# Minibinder design against a deoxynucleoside kinase domain-containing protein

A binder at this site has to cover a greasy, largely helical surface while accommodating the charged side chains around it. Nonpolar groups need a close fit, and any polar group that gives up its water needs a new partner. The target is a deoxynucleoside kinase domain-containing protein from Digenea, and the sequence shown may be just one domain. All structures here are modelled, and every effect on binding is a judgement drawn from the predicted interface, not a measurement.

Target sequence: MGGVTKRFTVTVEGNIGCGKSTFLRYFDQLSENTEVLQEPLYLWKDARGHNLFELMYKDSTRWAIPFQAQVLVTLLDRQLRPQTAPVRLVERSIYSCRYCFVENMHSDGHISVPDYKELDEIFDWAFTKKAGPIDLIVYLRASPTTCLDRVRRRNRAGEDSIPLAYLQSLHERHEAWLMQGRFGPLPAPILVFDCEAPLPKLLVDYRVRQSEVMCGVPITTDAESNDLS

Starting binder: EEEEEEEDEEELDEEFEEFRKFALRLLRKMVKEDIEDADVVHEQFDIFFEIVAGGEDEEEIMELIEELREEFEEILEELEEE

Predicted structure:
């Protein structure tokens, strides 16, 4: 449309409980020049009355492939949504889906070797044909124990039973992908935040580095004024 | 009664094997056919989850899966230009 400037897409990656919600809320409230696209969890928690997470909890091997198919489809649908703000922050990506969650399910024996190979080909196609440009990857890095403490403290329904071992596995997957080059060059530059720190320190870090997260797009004060009112 | 429940679970396991294969085939077609209307594909998976997770009987589930697959292939042909 008329008046369009360069638009930036920033993916926000990190383990369960690493602080993505706080980070995204900070930037959502910071500027009208941002929009936040959360993971479409509501679609996965209510697929015509069925909670896919509960199905996965009861039988991961049975439900892993159908669940991952739904996740990929809904993430691709999210990506096709027209961008209305100069900076779009998206919670996770098809890359984290493949390199962290699919990889982990396969490693845990929930996805057979033939199915894993087929998914790998499907994701490669999606990366090539369906992934839009990503300008920045934000990695909110926190240890599994910190993530577990935060998960327990926030006490969300369905998270009481997440074991430390699962968070350890996902942490290792994020590290292998984002820090160790397991899957080759990243699709965008990476900005790493140390999310071990207490919330007051994190908020200072977010403010100090917000220009980097915004890809240099200016900040307005309109959203901040509304929140302070 | 217990034997009947075990038979139902075994039939449902076979249905999930077919569903697993169907989900991969559907996903492969979607990605390779360059479908731009992902919400239509998502709706088909939602309907499939309702049918399979809500599970009445195997024959009805298999018939609905076949109809859904045929409808999806038709939708793919109509929507490929987006």
């Amino acid at each position: 449309m008329g008046g369009v400037t360069k638009r930036f897409t920033v993916t926000v990656e990190g383990n369960i409980g690493c602080g993505k919600s706080t980070f995204l809320r900070y930037f959502d409230q910071l500027s009208e020049n941002t929009e936040v696209l959360q993971e479409p969890l509501y679609l996965w928690k209510d697929a015509r009355g069925h909670n896919l997470f509960e199905l996965m909890y009861k039988d991961s091997t049975r439900w892993a492939i159908p669940f991952q198919a739904q996740v990929l489809v809904t993430l691709l649908d999210r990506q096709l949504r027209p961008q209305t703000a100069p900076v779009r922050l998206v919670e996770r990506s098809i890359y984290s889906c493949r390199y962290c969650f699919v990889e982990n399910m396969h490693s845990d024996g929930h996805i057979s070797v033939p199915d894993y190979k087929e998914l790998d080909e499907i994701f490669d196609w999606a990366f090539t044909k369906k992934a839009g440009p990503i300008d920045l990857i934000v990695y909110l890095r926190a240890s599994p124990t910190t993530c577990l403490d935060r998960v327990r403290r926030r006490n969300r329904a369905g998270e009481d039973s997440i074991p430390l071992a699962y968070l350890q596995s996902l942490h290792e997957r994020h590290e292998a992908w984002l820090m160790q080059g397991r899957f080759g060059p990243l699709p965008a530059p990476i900005l790493v935040f140390d999310c071990e720190a207490p919330l007051p320190k994190l908020l200072v870090d977010y403010r100090v580095r917000q220009s980097e997260v915004m890809c240099g797009v200016p900040i307005t004060t309109d959203a901040e004024s509304n929140d302070l009112s | 009664e217990e034997e009947e429940e075990e038979e139902d679970e075994e039939e449902l396991d076979e249905e999930f094997e077919e569903f697993r294969k169907f989900a991969l085939r559907l996903l492969r077609k979607m990605v390779k056919e360059d479908i731009e209307d992902a919400d239509v594909v998502h709706e088909q998976f939602d309907i499939f989850f309702e049918i399979v997770a809500g599970g009445e009987d195997e024959e009805e589930i298999m018939e609905l899966i076949e109809e859904l697959r045929e409808e999806f292939e038709e939708i793919l042909e109509e929507l490929e230009e987006e």

The binder has 82 residues in three helices, of which helices 1 and 2 face the target. Substitutions are always in the binder. Each design is built on, and compared with, the best one so far, called the reference.

## E58A

Binder E58 lies in helix 3 and has no steady contact with the target. Replacing it with alanine is a predicted loss. The model cannot place this design with confidence, and the contacts offer no explanation. The starting binder remains the reference.

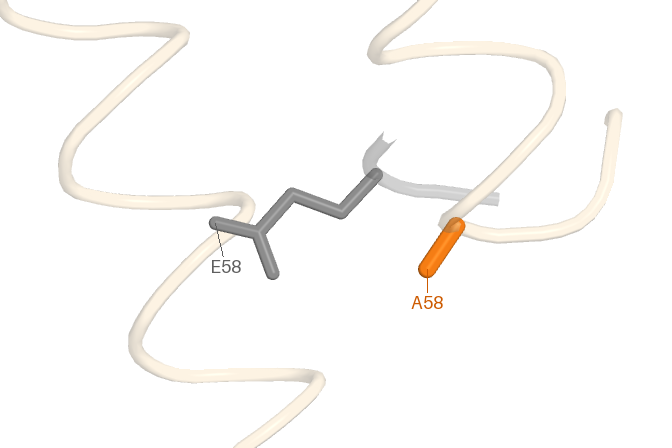
E58A laid onto the reference pose, with no target residue near enough to draw; close-ups show the old side chain in gray, the new one in orange and target residues in blue. Each close-up shows one of several predicted models, with close polar atoms joined by dashes; the text follows the consensus of the predictions, so the two can differ.

## D39N/E43A

In binder helix 2, D39 sits near the like charge of target D77, while E43 forms a salt bridge with target R48. The pair is predicted to destabilize the complex, and no reliable pose emerges. Losing the bridge may cost more than neutralizing D39 returns, but the two effects cannot be separated.

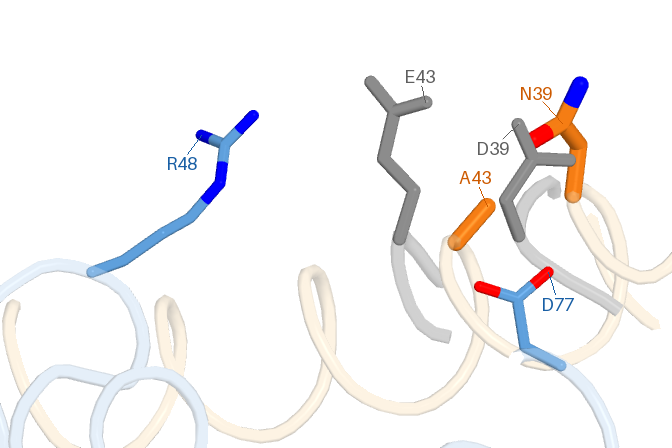
D39N/E43A laid onto the reference pose, with target R48 and D77.

## G54A

G54, in binder helix 2, only grazes target H50. Adding a methyl group brings a predicted loss and an uncertain binding mode. Alanine usually suits a helix better than glycine, so lack of room is one possible cause, though no contact confirms it.

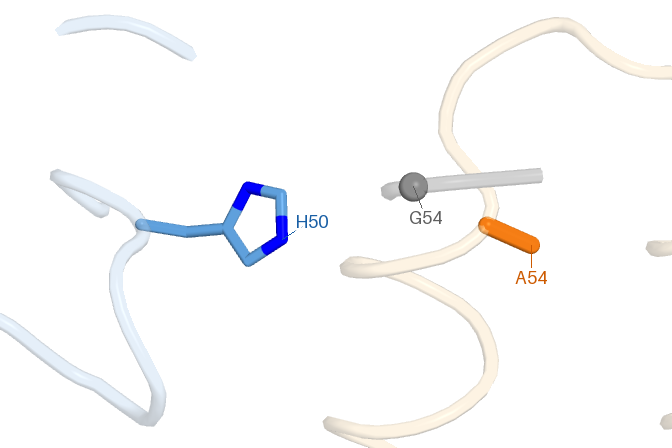
G54A beside target H50.

## F16Y/K32F

Both positions are in binder helix 1, where F16 rests on target R62 and W63, and K32 lies against target W125. The design is predicted to destabilize the complex and has no dependable placement. Either the new hydroxyl or the new ring could be hard to accommodate.

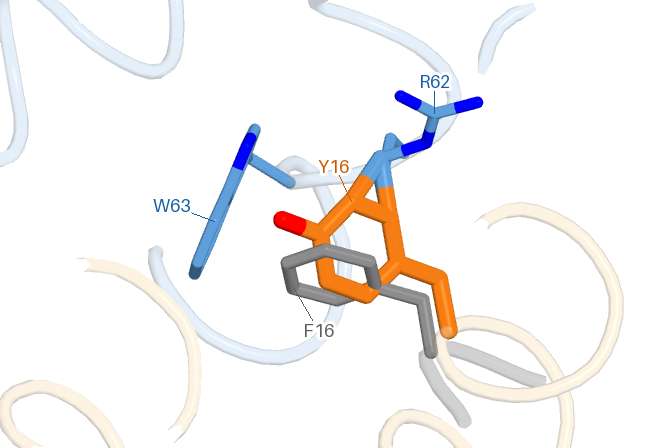
F16Y with target R62 and W63.

## V31L/E50I

Binder V31, in helix 1, contacts target W125 and A126. Binder E50, in helix 2, lies along target R48 and forms a salt bridge with it. Together the substitutions give a predicted loss, with the pose unresolved. Isoleucine cannot pair with an arginine's charge, but the leucine may also contribute.

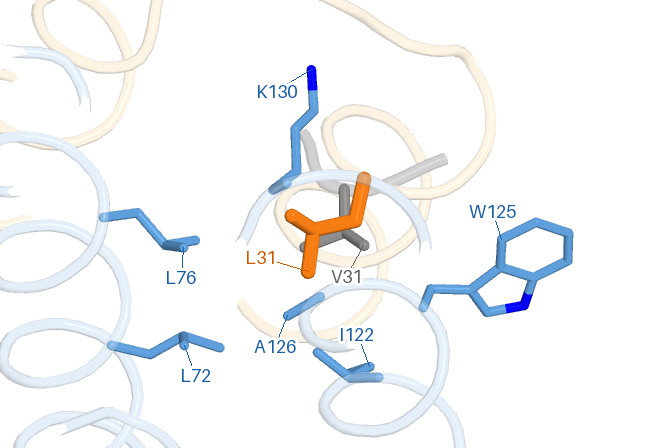
V31L among target L72, L76, I122, W125, A126 and K130.

## L27Y

L27, in binder helix 1, sits against a nonpolar patch formed by target A69, L72 and I122. Tyrosine here is predicted to destabilize the complex. No trustworthy pose is available, but the patch plausibly has neither space for the ring nor a partner for its hydroxyl.

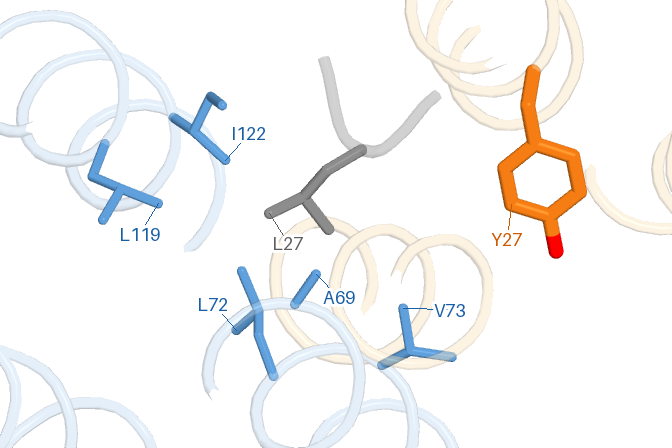
L27Y laid onto the reference pose, with target A69, L72, V73, L119 and I122.

## I35S

Binder I35, in the loop between helices 1 and 2, makes only glancing contact with target K130. The serine design is a predicted loss and cannot be positioned reliably. So light a contact does not account for this, although isoleucine might help shape the loop.

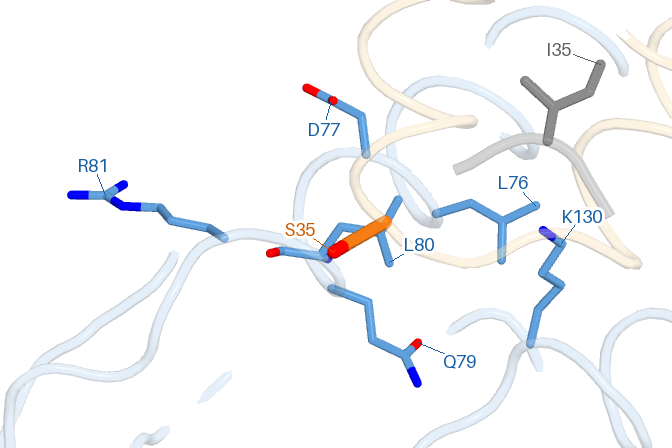
I35S laid onto the reference pose, near target L76, D77, L80 and K130.

## R28Q/E36P

R28, in binder helix 1, forms salt bridges with target E118 and E121 and leans on target I122. Binder E36, in the loop, just brushes target L80. A predicted loss follows, again without a well-defined complex. Glutamine gives up the positive charge and proline restricts the backbone, and either could be responsible.

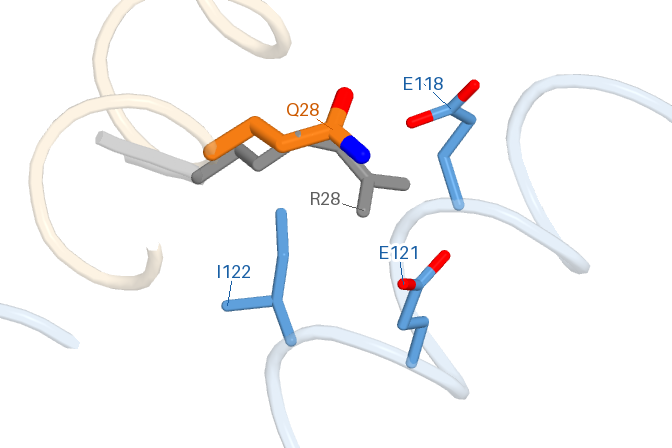
R28Q with target E118, E121 and I122.

## V31L

This design changes only binder V31, the valine that meets target W125 and A126. Leucine alone is predicted to destabilize the complex, leaving the pose uncertain. The earlier V31L/E50I loss therefore need not have come from E50I. The longer leucine may fit this spot less well than the compact valine.

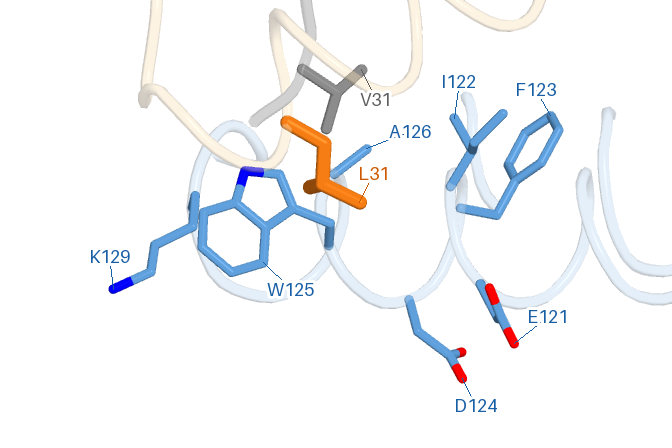
V31L laid onto the reference pose, with target residues including I122, W125, A126 and K129.

## R20K/V52A

In binder helix 1, R20 donates a hydrogen bond to the backbone of target R62 and rests on target I65. In helix 2, binder V52 contacts target W63. The result is a large predicted gain, and this design becomes the reference.

K20 keeps the I65 contact and trades the backbone hydrogen bond for packing and a salt bridge with target D115. Binder A52 still touches W63, and binder D39 is no longer close to target D77. The new charge pair may anchor helix 1, or the smaller alanine may let helix 2 settle against the tryptophan. Neither is tested alone, so the credit belongs to the pair.

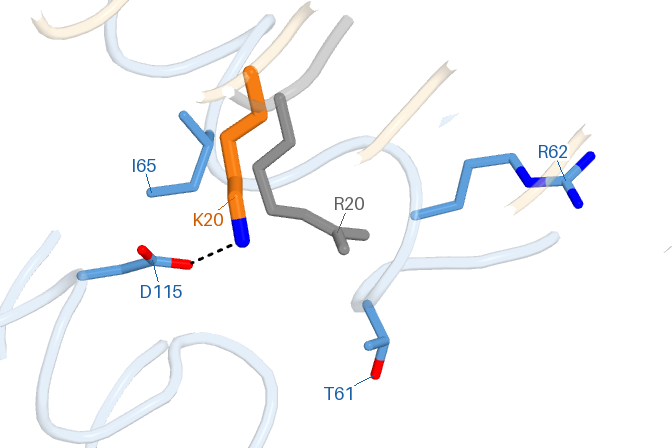
R20K with target T61, R62, I65 and D115.

## L24F/I61L

Binder L24, in helix 1, now contacts target I65, E118, L119 and I122, while binder I61, in helix 3, has no consistent target contact. The combination is a predicted loss and is set aside.

F24 retains the leucine's partners and also reaches target D115, and L61 stays clear of the interface. These contacts do not explain the loss. The ring might fit poorly in this background, or L61 might disturb the binder's own packing.

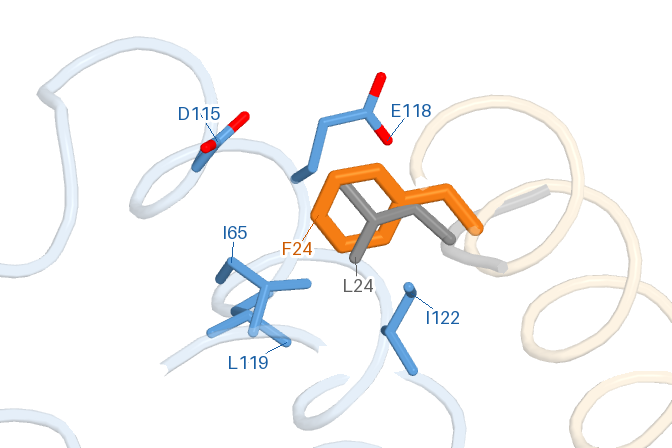
L24F with target I65, D115, E118, L119 and I122.

## F49V/A53N

F49, in binder helix 2, fills a pocket lined by target A47, L52, L55, W63, P66 and Q70. One turn along, binder A53 touches target H50, L55 and W63. Substituting both is predicted to destabilize the complex severely, so the reference stands.

V49 reaches only H50 and W63, and N53 hardly meets H50. Binder F45 picks up target A47 and L52, but binder M30 and A38 lose their contacts with target V73 and D77, respectively. Valine probably leaves the pocket underfilled, and a polar amide may be a poor match for the nonpolar surface beside it.

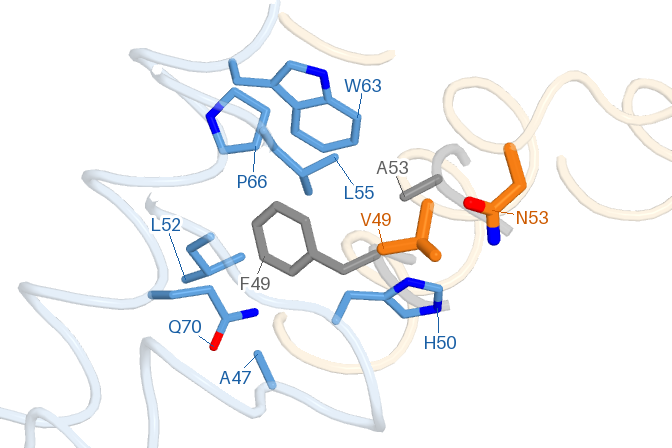
F49V/A53N with target A47, H50, L52, L55, W63, P66 and Q70.

## F45L

Binder F45, in helix 2, lies on target A69, Q70 and V73. Leucine here yields a predicted gain and joins R20K/V52A in the reference.

L45 keeps the same partners with less bulk, while contacts shift along helix 1. Binder A23 now meets target P66, and binder M30 meets target W125. The salt bridge from binder D13 to target R62 is lost, as is the packing of binder K32 on W125. This stretch of target helix seems to suit leucine better than a rigid ring, perhaps because the binder can seat more comfortably.

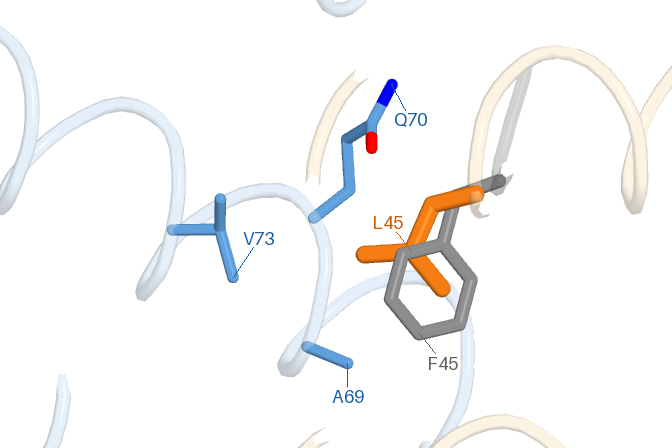
F45L against target A69, Q70 and V73.

## L24F/A38V

In the current reference, binder L24 contacts target I65, D115, E118 and L119, and binder A38, early in helix 2, touches only target D77. The two substitutions are predicted to stabilize the complex, and both are carried forward.

F24 adds target I122, and V38 extends to target L76 and L80 while keeping D77. Binder E15 gains a salt bridge with target R62, although binder H42 loses a hydrogen bond to target Q70. Broader nonpolar coverage is a likely reason for the gain. Since L24F also appears in a predicted loss, with I61L and before F45L, its own contribution is unsettled.

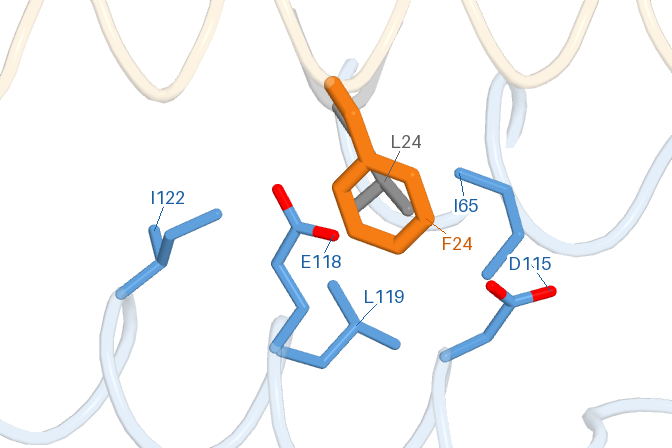
L24F with target I65, D115, E118, L119 and I122.

## I35L/F49L

Binder I35 now forms a backbone hydrogen bond with target K130, and binder F49 still occupies the pocket between target L52, W63, P66 and their neighbours. Leucine at both positions produces a large predicted loss, and neither is kept.

The binder shifts on the target. L49 holds on to W63 alone, and L35 is left just skimming K130. As with F49V, a smaller aliphatic side chain gives up most of the pocket, which suggests that the ring matters. Both designs carry a second substitution, however.

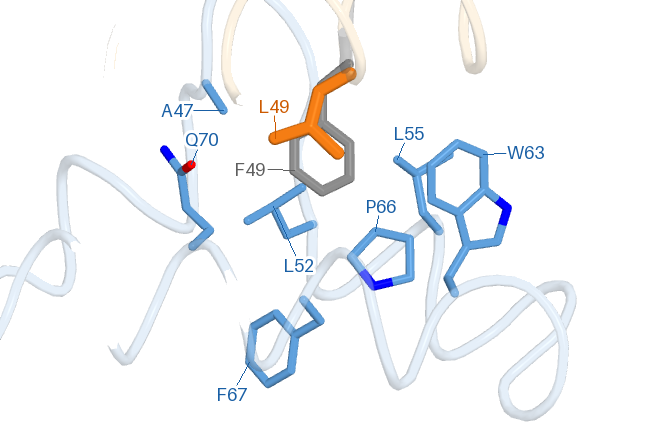
F49L with target A47, L52, L55, W63, P66, F67 and Q70.

## A23I/V41M

A23, in binder helix 1, sits against target I65 and P66, and V41, in helix 2, against target V73. Enlarging both is predicted to destabilize the complex strongly, leaving the reference unchanged.

I23 touches only P66, and M41 finds nothing beyond V73. Nearby, binder E15 and F19 lose target R62, although binder D13 regains its salt bridge to it. Added bulk without added partners suggests that one or both side chains wedge the binder out of position.

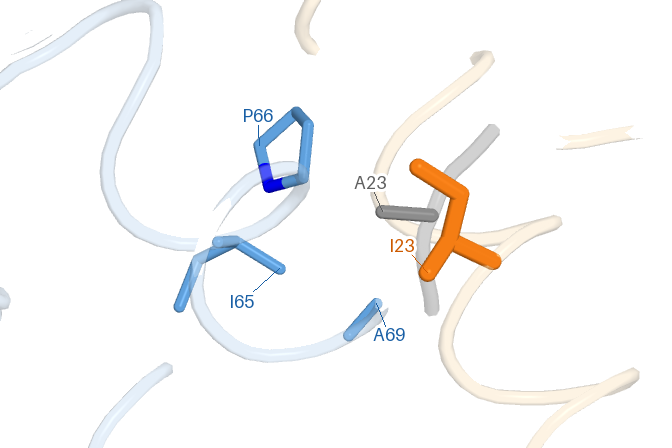
A23I with target I65, P66 and A69.

## H42K/D46N

In binder helix 2, H42 contacts target L43 and T74, while D46 lies against target A47 and R48 and hydrogen-bonds to target Q70. The predicted loss for this pair is large, and it is not adopted.

K42 leaves the histidine's partners for target V73 and a salt bridge with target D77. N46 keeps Q70 and R48 but loses A47, and the bridge from binder E15 to target R62 disappears. The new salt bridge apparently cannot offset the lost packing, the removal of a negative charge beside R48, or both.

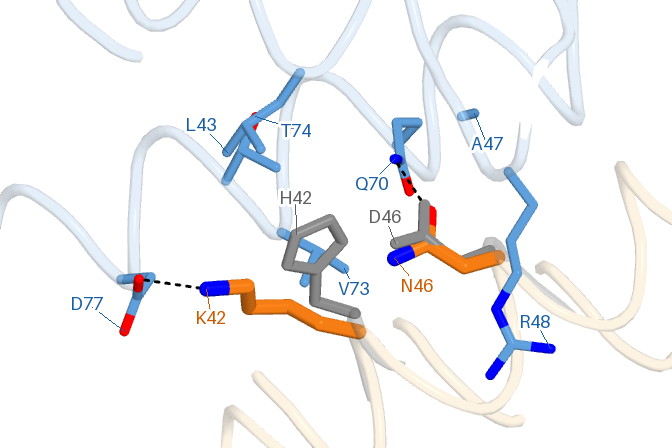
H42K/D46N with target L43, A47, R48, Q70, V73, T74 and D77.

## The resulting binder

The best design overall is R20K/L24F/A38V/F45L/V52A. It has a confidently modelled interface and shows a large predicted gain over the starting binder.

Final sequence: EEEEEEEDEEELDEEFEEFKKFAFRLLRKMVKEDIEDVDVVHEQLDIFFEIAAGGEDEEEIMELIEELREEFEEILEELEEE

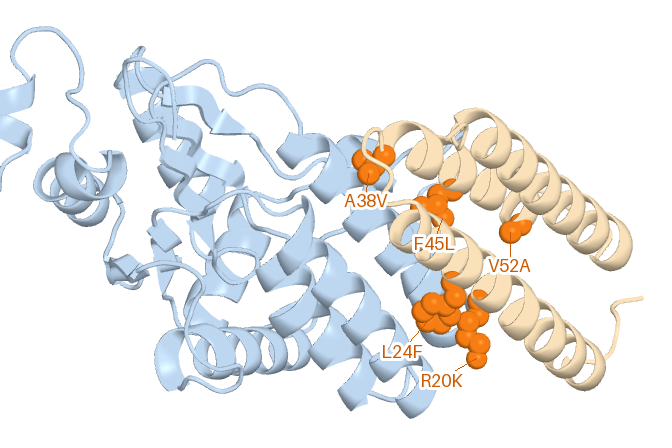
The final complex, with the target in pale blue, the binder in pale orange and the side chains that differ from the start as orange spheres.

## What this target wants from a binder

The predictions favor nonpolar side chains sized to their sites. On binder helix 2, that means phenylalanine at 49 in the pocket by target L52, W63 and P66, leucine at 45 over target A69 and V73, and small residues at 52 to 54. On helix 1, they favor alanine at 23, leucine at 27 and valine at 31. Binder F24 and V38 are favored as a pair, extending coverage to target I122, L76 and L80.

Around this core, the preferred model pairs binder K20 and R28 with target D115 and E118, and binder E15 with target R62. Binder E43, D46 and E50 surround target R48, while binder H42 rests on target L43 and T74. Support for these positions comes from modelled contacts and paired substitutions, so their individual weights are uncertain.

The predictions argue against shrinking binder F49, enlarging L27, V31 or G54, adding bulk at 23 and 41 together, and removing acidic residues near target R48. An extra salt bridge does not guarantee a predicted gain, and even substitutions in the loop or in helix 3 can bring a predicted loss.